Target, a sporulation protein from Domibacillus aminovorans (possibly one domain of it): MIRVFRSLIGSVSGKASINLTLDTNEFLPGEKVNGYFSIKGGSFKQQLNRLECDLVVTGKQKQAEELIGEGITILTSRSIDPHASSRIPFTFQLPNGLTPSSNVCQYRFRTKLTFSNGDKRVDHDQIKILTSKTENISS

Starting nanobody: QVQLVESGGGLVRTGGSLRLSCAASGSSSSSYVFKWYRQAPGLQREWIATIYISGKTNYASSVEGRFTGSRENEETVYLYLNNLEPEDTAVYYCEVFVLSEARSYWGQGTQVTVSS

Co-folded model of the target and the binder:
């Protein structure tokens, strides 16, 4: 009984959420990333002021992330109705010079929503950058 | 080991312009994010601009519209300082984040002085 009610309480009191869905999560340097954002309204109407999605990297010994490429920034005054669903297309041109993913170089898309009342939502989606074909051919 | 050299600072009148440069040298040259900062006497260091790998640039509101960052090549970036005011007087620093090392390097700074 308590476990069931805990689940129901969580869903009723939720804020708007965002999820990034990508066509694939492994890329060569320089490839174009395609996908979409799914935005789901929470328990109240919220006004979205800003959606940002950026490429970030973290290293093995570094706890902080470093922004290496800005993807999309949408400044808006869009209303998100309770429990409503919407999609926003996403595309991002990966730089040609990306180092392949490793223990010291891990890539993520970081998505941020900012609402008019100052509330923020953040989501992270890891991707893998593969060794380039040029390196594979020359080996 | 990446080393940074900033240059292009100097003395200029109010309303004048300067071009700063930041050149990285070392064993890695292909994946750099450059950032510009400034520090006026007695103040904390202030972020001014970021020049991403793609060449896209983002600015602090205090300089947007007056300063322009650009990437010359993978190892060198510029910061164009236009319509300078005495309040822009500071030491300007370059930072480079090197993807392959996941770490940053700093230059020693270049002085910009804007006279009335």
């Amino acid at each position: 009984m308590i476990r069931v009610f805990r689940s129901l309480i969580g869903s009723v009191s939720g804020k708007a959420s965002i999820n990034l869905t990508l066509d694939t999560n492994e890329f060569l340097p320089g490839e174009k990333v395609n996908g979409y954002f799914s935005i789901k309204g929470g328990s109240f109407k919220q006004q979205l002021n800003r959606l940002e999605c950026d490429l970030v990297v973290t290293g093995k010994q570094k706890q902080a992330e470093e922004l290496i490429g800005e993807g999309i920034t949408i400044l808006t005054s869009r209303s998100i109705d309770p429990h409503a669903s919407s999609r926003i297309p996403f595309t991002f041109q990966l730089p040609n010079g990306l180092t392949p993913s490793s223990n010291v170089c891990q890539y993520r898309f970081r998505t941020k929503l900012t609402f008019s009342n100052g509330d923020k939502r953040v989501d992270h989606d890891q991707i893998k950058i593969l060794t380039s074909k040029t390196e594979n051919i020359s080996s | 080991q990446v080393q940074l050299v900033e240059s292009g600072g100097g003395l200029v009148r109010t309303g004048g312009s300067l071009r700063l440069s930041c050149a990285a040298s070392g064993s890695s040259s292909s994946s750099y994010v450059f950032k510009w900062y400034r520090q006026a006497p007695g103040l904390q260091r202030e972020w001014i601009a970021t020049i991403y790998i793609s060449g896209k640039t983002n600015y602090a509101s205090s300089v947007e519209g007056r300063f322009t960052g650009s990437r010359e090549n993978e190892e060198t970036v510029y910061l164009y300082l236009n319509n300078l005011e005495p309040e822009d007087t500071a030491v300007y620093y370059c930072e480079v984040f090197v993807l392959s090392e996941a770490r940053s390097y700093w230059g020693q700074g270049t002085q910009v002085t804007v006279s009335s």

The site comprised target strand residues V57, T58, E66 to E70, F92 and Y107, and loop residues G59, P95 to T99, V104 and C105. Numbering is sequential along each chain, with no antibody scheme. All structures and binding effects here are computed predictions, not experimental results.

The first mutant carried S54T, in the binder's CDR2, where the serine had no stable contact with the target. The substitution was predicted to improve binding and became the running best. The threonine rested against target P95, though this small contact was too little to establish a cause.

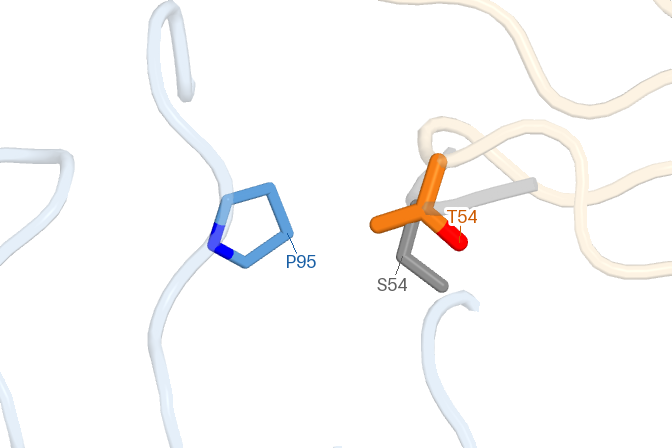
S54T beside target P95, with the old side chain gray, the new one orange and target residues blue. Here and below, any dashes link polar atoms that lie close in one sampled model; only those that persist from model to model count as bonds in the text.

A102V changed a CDR3 alanine that only grazed target V57, T58, G59 and V104. Predicted affinity rose, and the substitution was kept. The valine packed against target G59 and C105, while binder L99 gained target V57 and L98, and binder K56 settled against target E70. The extra methyl groups probably filled space that alanine had left open.

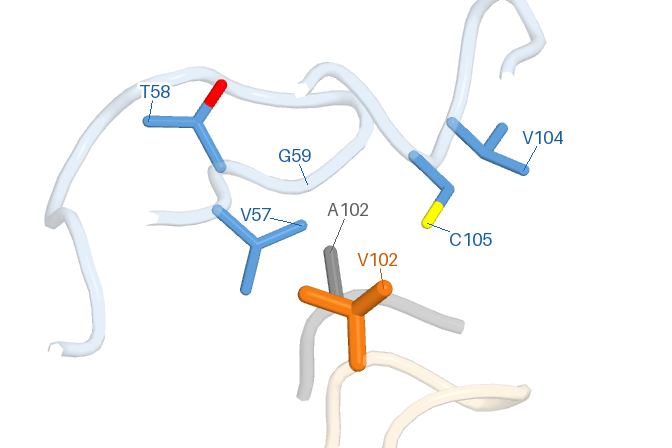
A102V with target V57, T58, G59, V104 and C105.

Also in CDR3, S100H replaced a serine in faint contact with target T99. The modelled interaction got weaker, so the serine stayed. Histidine likewise only brushed target T99, apparently adding bulk with nothing in return.

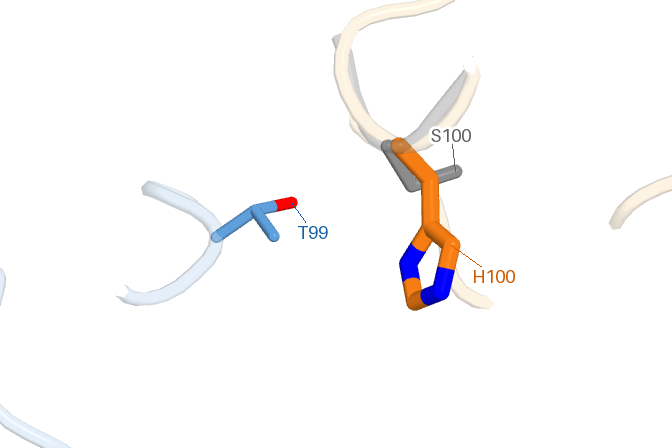
S100H beside target T99.

In CDR1, V33P altered a valine that lay against target I68. The result was a large predicted loss, and the mutant was dropped. It could not be placed reliably on the target. Proline lacks a backbone NH and restricts the chain, so it may have distorted this part of the binder.

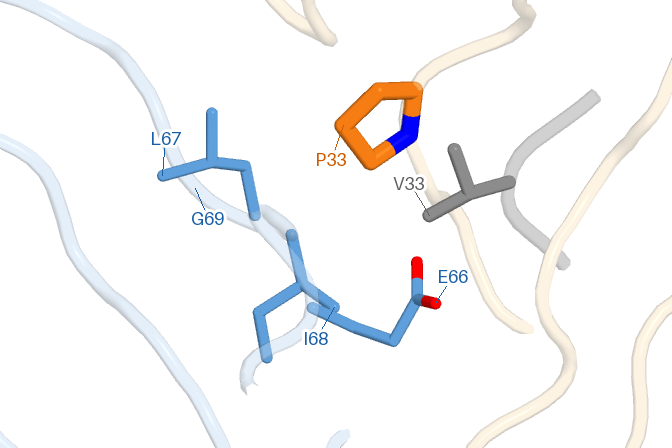
V33P with target E66, L67, I68 and G69.

T54S restored the original serine in place of a threonine that now lightly touched target I68, G69, E70, F92 and P95. This was expected to help, and it became the running best. The serine had no lasting contact. Binder Y52 gained a hydrogen bond to target E70, while binder I53 and K56 lost their packing against target I68 and E70, respectively. With both directions of the swap now favored, the contacts offered no clear explanation.

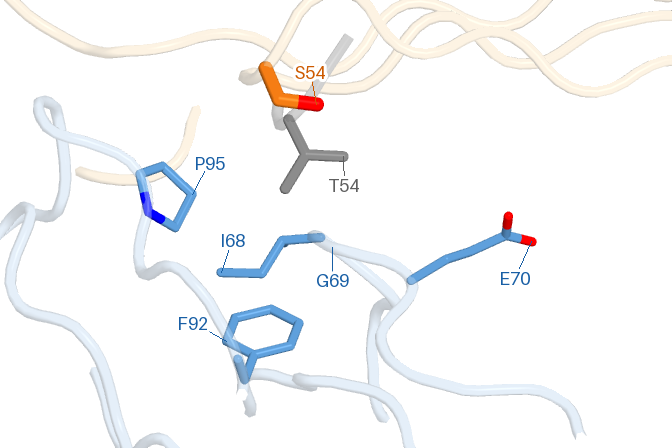
T54S with target I68, G69, E70, F92 and P95.

The next mutant combined I53V in CDR2 with L99V in CDR3. The isoleucine had touched target P95, and the leucine target V57, I68, L98, T99 and Y107. Together they gave a predicted gain, and both were carried forward. Binder V53 kept target P95, and binder V99 retained only target T99 and Y107. Binder S31 formed hydrogen bonds with target T99, including its backbone, while binder Y52 lost its bond to target E70. Smaller side chains may have let CDR1 settle closer, but neither substitution could be credited alone.

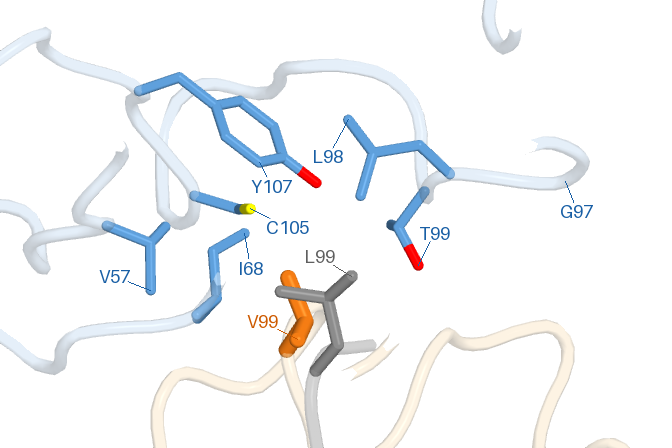
L99V with target V57, I68, G97, L98, T99, C105 and Y107.

S54T was then tried on this background, where the serine just reached target P95. Predicted affinity rose, and the threonine joined the running best. It only skimmed target I68, G69, F92 and P95. However, binder V53 now packed against target I68 and binder K56 against target E70, while binder S31 lost a hydrogen bond to the target G97 backbone. Any benefit of position 54 seemed indirect and dependent on its surroundings.

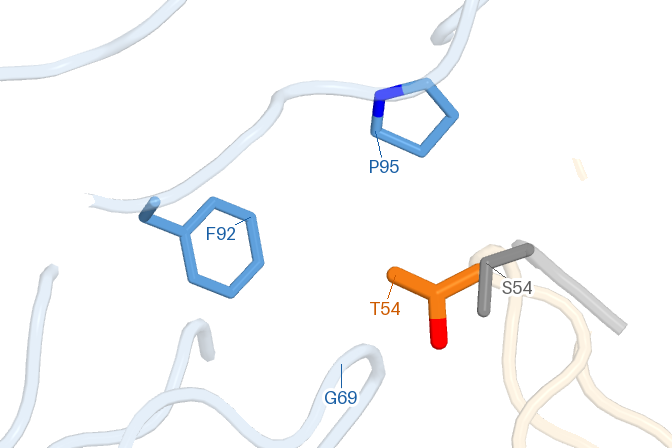
S54T with target G69, F92 and P95.

V53T changed a valine that packed against target I68 and P95 and shared a backbone-to-backbone hydrogen bond with I68. It was predicted to impair binding and was not kept. Threonine preserved the I68 contacts and added a hydrogen bond to that backbone, but lost P95, and binder Y52 lost target G69. Since the two side chains are similar in shape, the spot probably preferred a methyl to a hydroxyl.

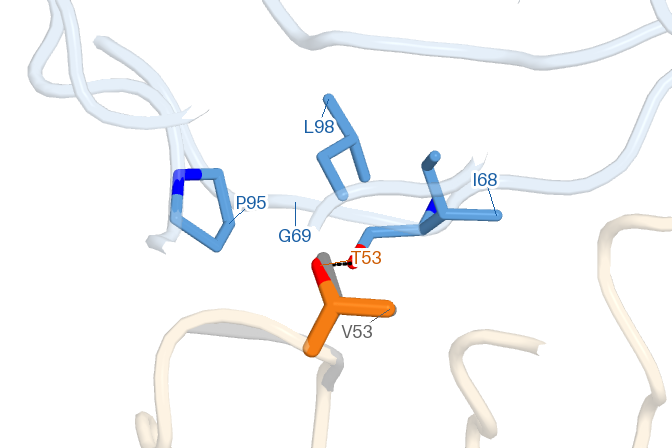
V53T with target I68, G69, P95 and L98.

Y52V replaced the CDR2 tyrosine that lay along target L67, I68, G69 and E70. The modelled interaction weakened, and the tyrosine was retained. Valine no longer reached E70, and binder V33 and F97 both lost target I68. The broad ring likely covered the strand and helped seat the other residues around I68.

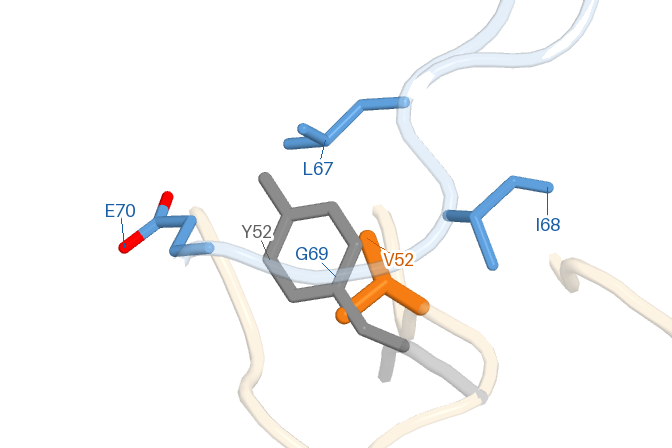
Y52V with target L67, I68, G69 and E70.

V53S returned to the valine sitting against target I68 and P95. Predicted affinity fell sharply, leaving the running best unchanged. Serine hardly met I68, and the backbone hydrogen bond disappeared, as did the bonds from binder S31 to target T99. Binder V99 and V102 picked up target I68 and V57, respectively. Serine was probably too small and polar to hold this nonpolar patch.

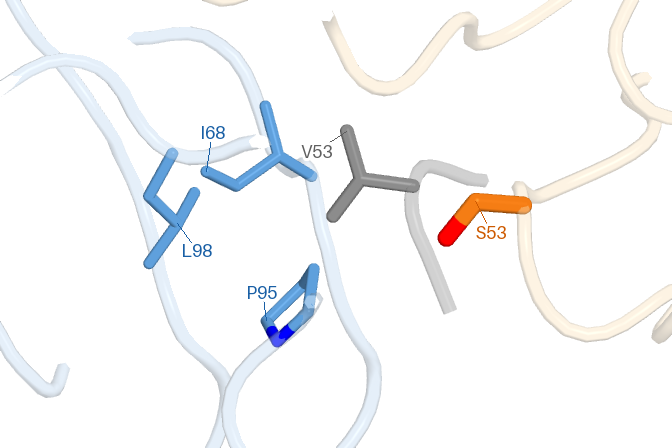
V53S with target I68, P95 and L98.

V53W put tryptophan in place of that same valine, next to target I68 and P95. It was expected to hurt considerably and was set aside. The ring contacted target L55, I68, P95 and L98, and binder V99 and S100 gained target I68 and T99, respectively. Yet the backbone bond to I68 was lost, along with part of binder S31's bonding to target T99. The bulk may have pushed the backbones apart despite the wider contact.

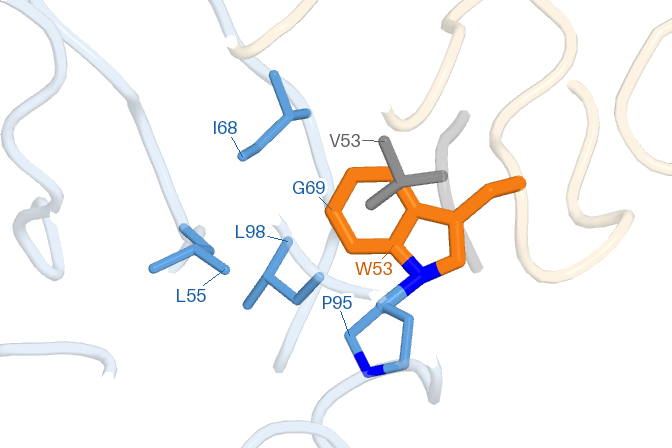
V53W with target L55, I68, G69, P95 and L98.

S100R replaced the CDR3 serine, by now in light contact with target T99, V104 and C105. A large predicted loss followed, and the mutant was discarded. Arginine packed against target T99 but formed no salt bridge. As with histidine, a larger side chain seemed poorly accommodated, although the contacts did not explain the size of the loss.

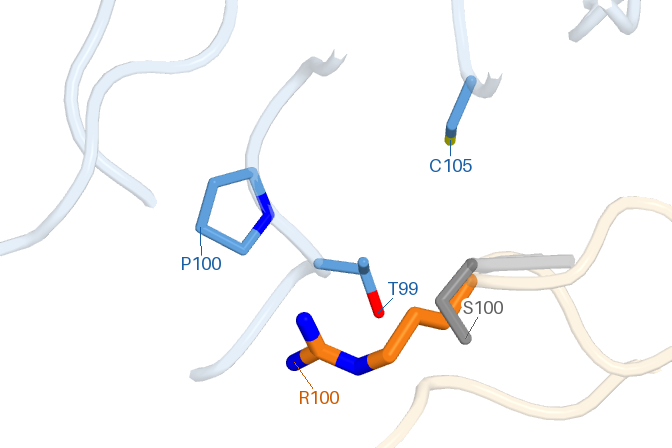
S100R with target T99, P100 and C105.

In CDR2, K56N changed a lysine that lay against target E70 and formed a salt bridge with it. Predicted affinity was essentially unchanged, and the running best kept its lysine. Asparagine hydrogen-bonded to E70 instead, suggesting that a neutral polar partner could do the job.

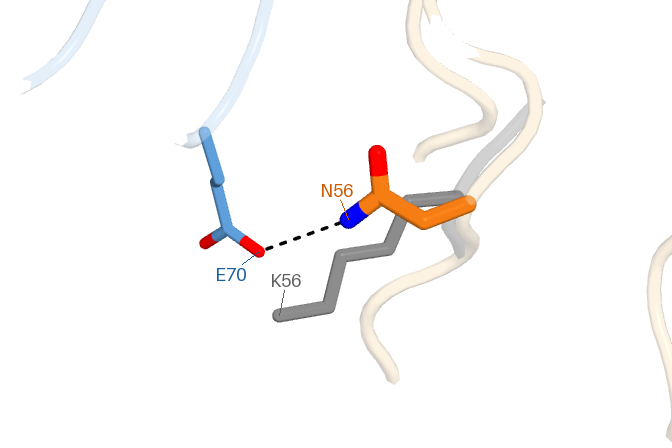
K56N beside target E70.

Y52S removed the ring covering target L67 to E70. This was predicted to impair binding severely, so the tyrosine remained. No dependable binding arrangement emerged. Serine offers even less nonpolar surface than valine, which fitted the idea that this strand needed broad cover.

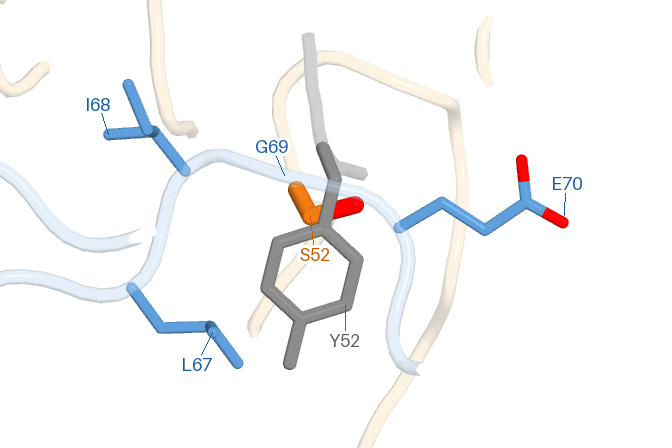
Y52S with target L67, I68, G69 and E70.

S31N altered the CDR1 serine that hydrogen-bonded to target T99 through both its backbone and its side chain. The modelled interaction got weaker, and the substitution was not adopted. Asparagine still bonded to T99 and packed against target L98, and binder V99 gained target I68, but the bond from residue 31's own backbone was gone. The longer side chain may have held the loop farther away.

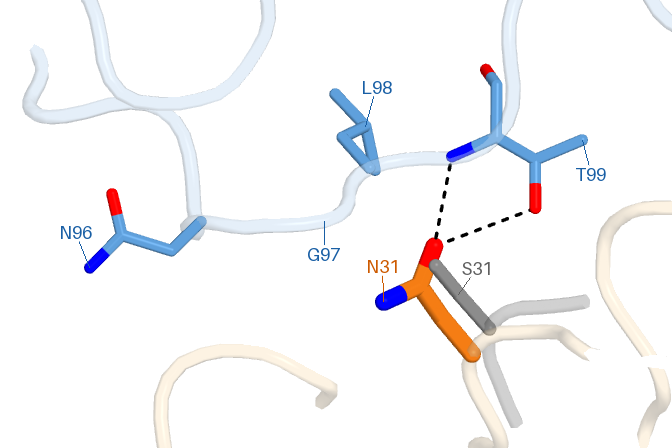
S31N with target N96, G97, L98 and T99.

S31Q placed glutamine at the same serine, the hydrogen-bonding partner of target T99. It was expected to hurt, and serine was retained. Glutamine lost all bonds to T99, instead bonding to the target N96 backbone and resting against target L98. Binder V99 and S100 gained target I68 and T99, respectively. Both amides appeared too long to reproduce the serine's close fit.

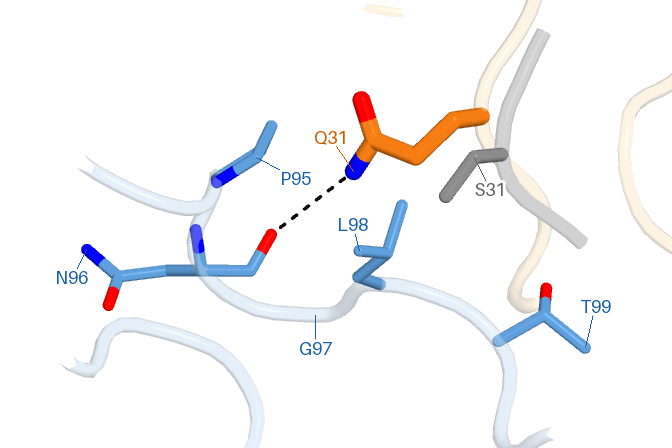
S31Q with target P95, N96, G97, L98 and T99.

The best design overall carried I53V, S54T, L99V and A102V. It showed a large predicted gain over the start, with a confidently modelled interface.

Final nanobody: QVQLVESGGGLVRTGGSLRLSCAASGSSSSSYVFKWYRQAPGLQREWIATIYVTGKTNYASSVEGRFTGSRENEETVYLYLNNLEPEDTAVYYCEVFVVSEVRSYWGQGTQVTVSS

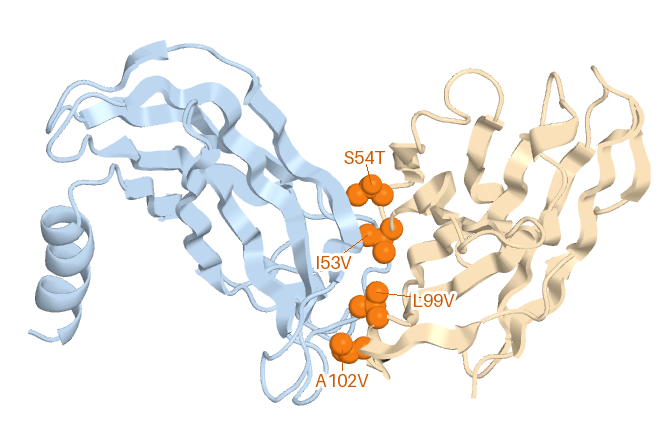
The final complex, with the target pale blue, the binder pale orange and side chains that differ from the start as orange spheres.

The predictions favored nonpolar cover of the target strand around I68, supplied by binder V33, Y52, V53 and F97. Position 52 did best with its aromatic ring, and position 53 with a compact hydrophobic side chain that reached target P95 and allowed backbone bonding to I68. Around this core, a small hydroxyl residue at binder 31 suited target T99. Valine at binder 102 covered target T58, G59, V104 and C105, and valine at binder 99, tested only together with I53V, met target T99 and Y107.

Target E66 paired with binder K35, and target E70 with binder N58 and either lysine or asparagine at 56, though K35, N58 and F97 were never varied. Binder position 54 showed no consistent preference between serine and threonine. The predictions argued against proline at binder 33, small residues at 52, polar or very bulky residues at 53, longer amides at 31, and histidine or arginine at 100.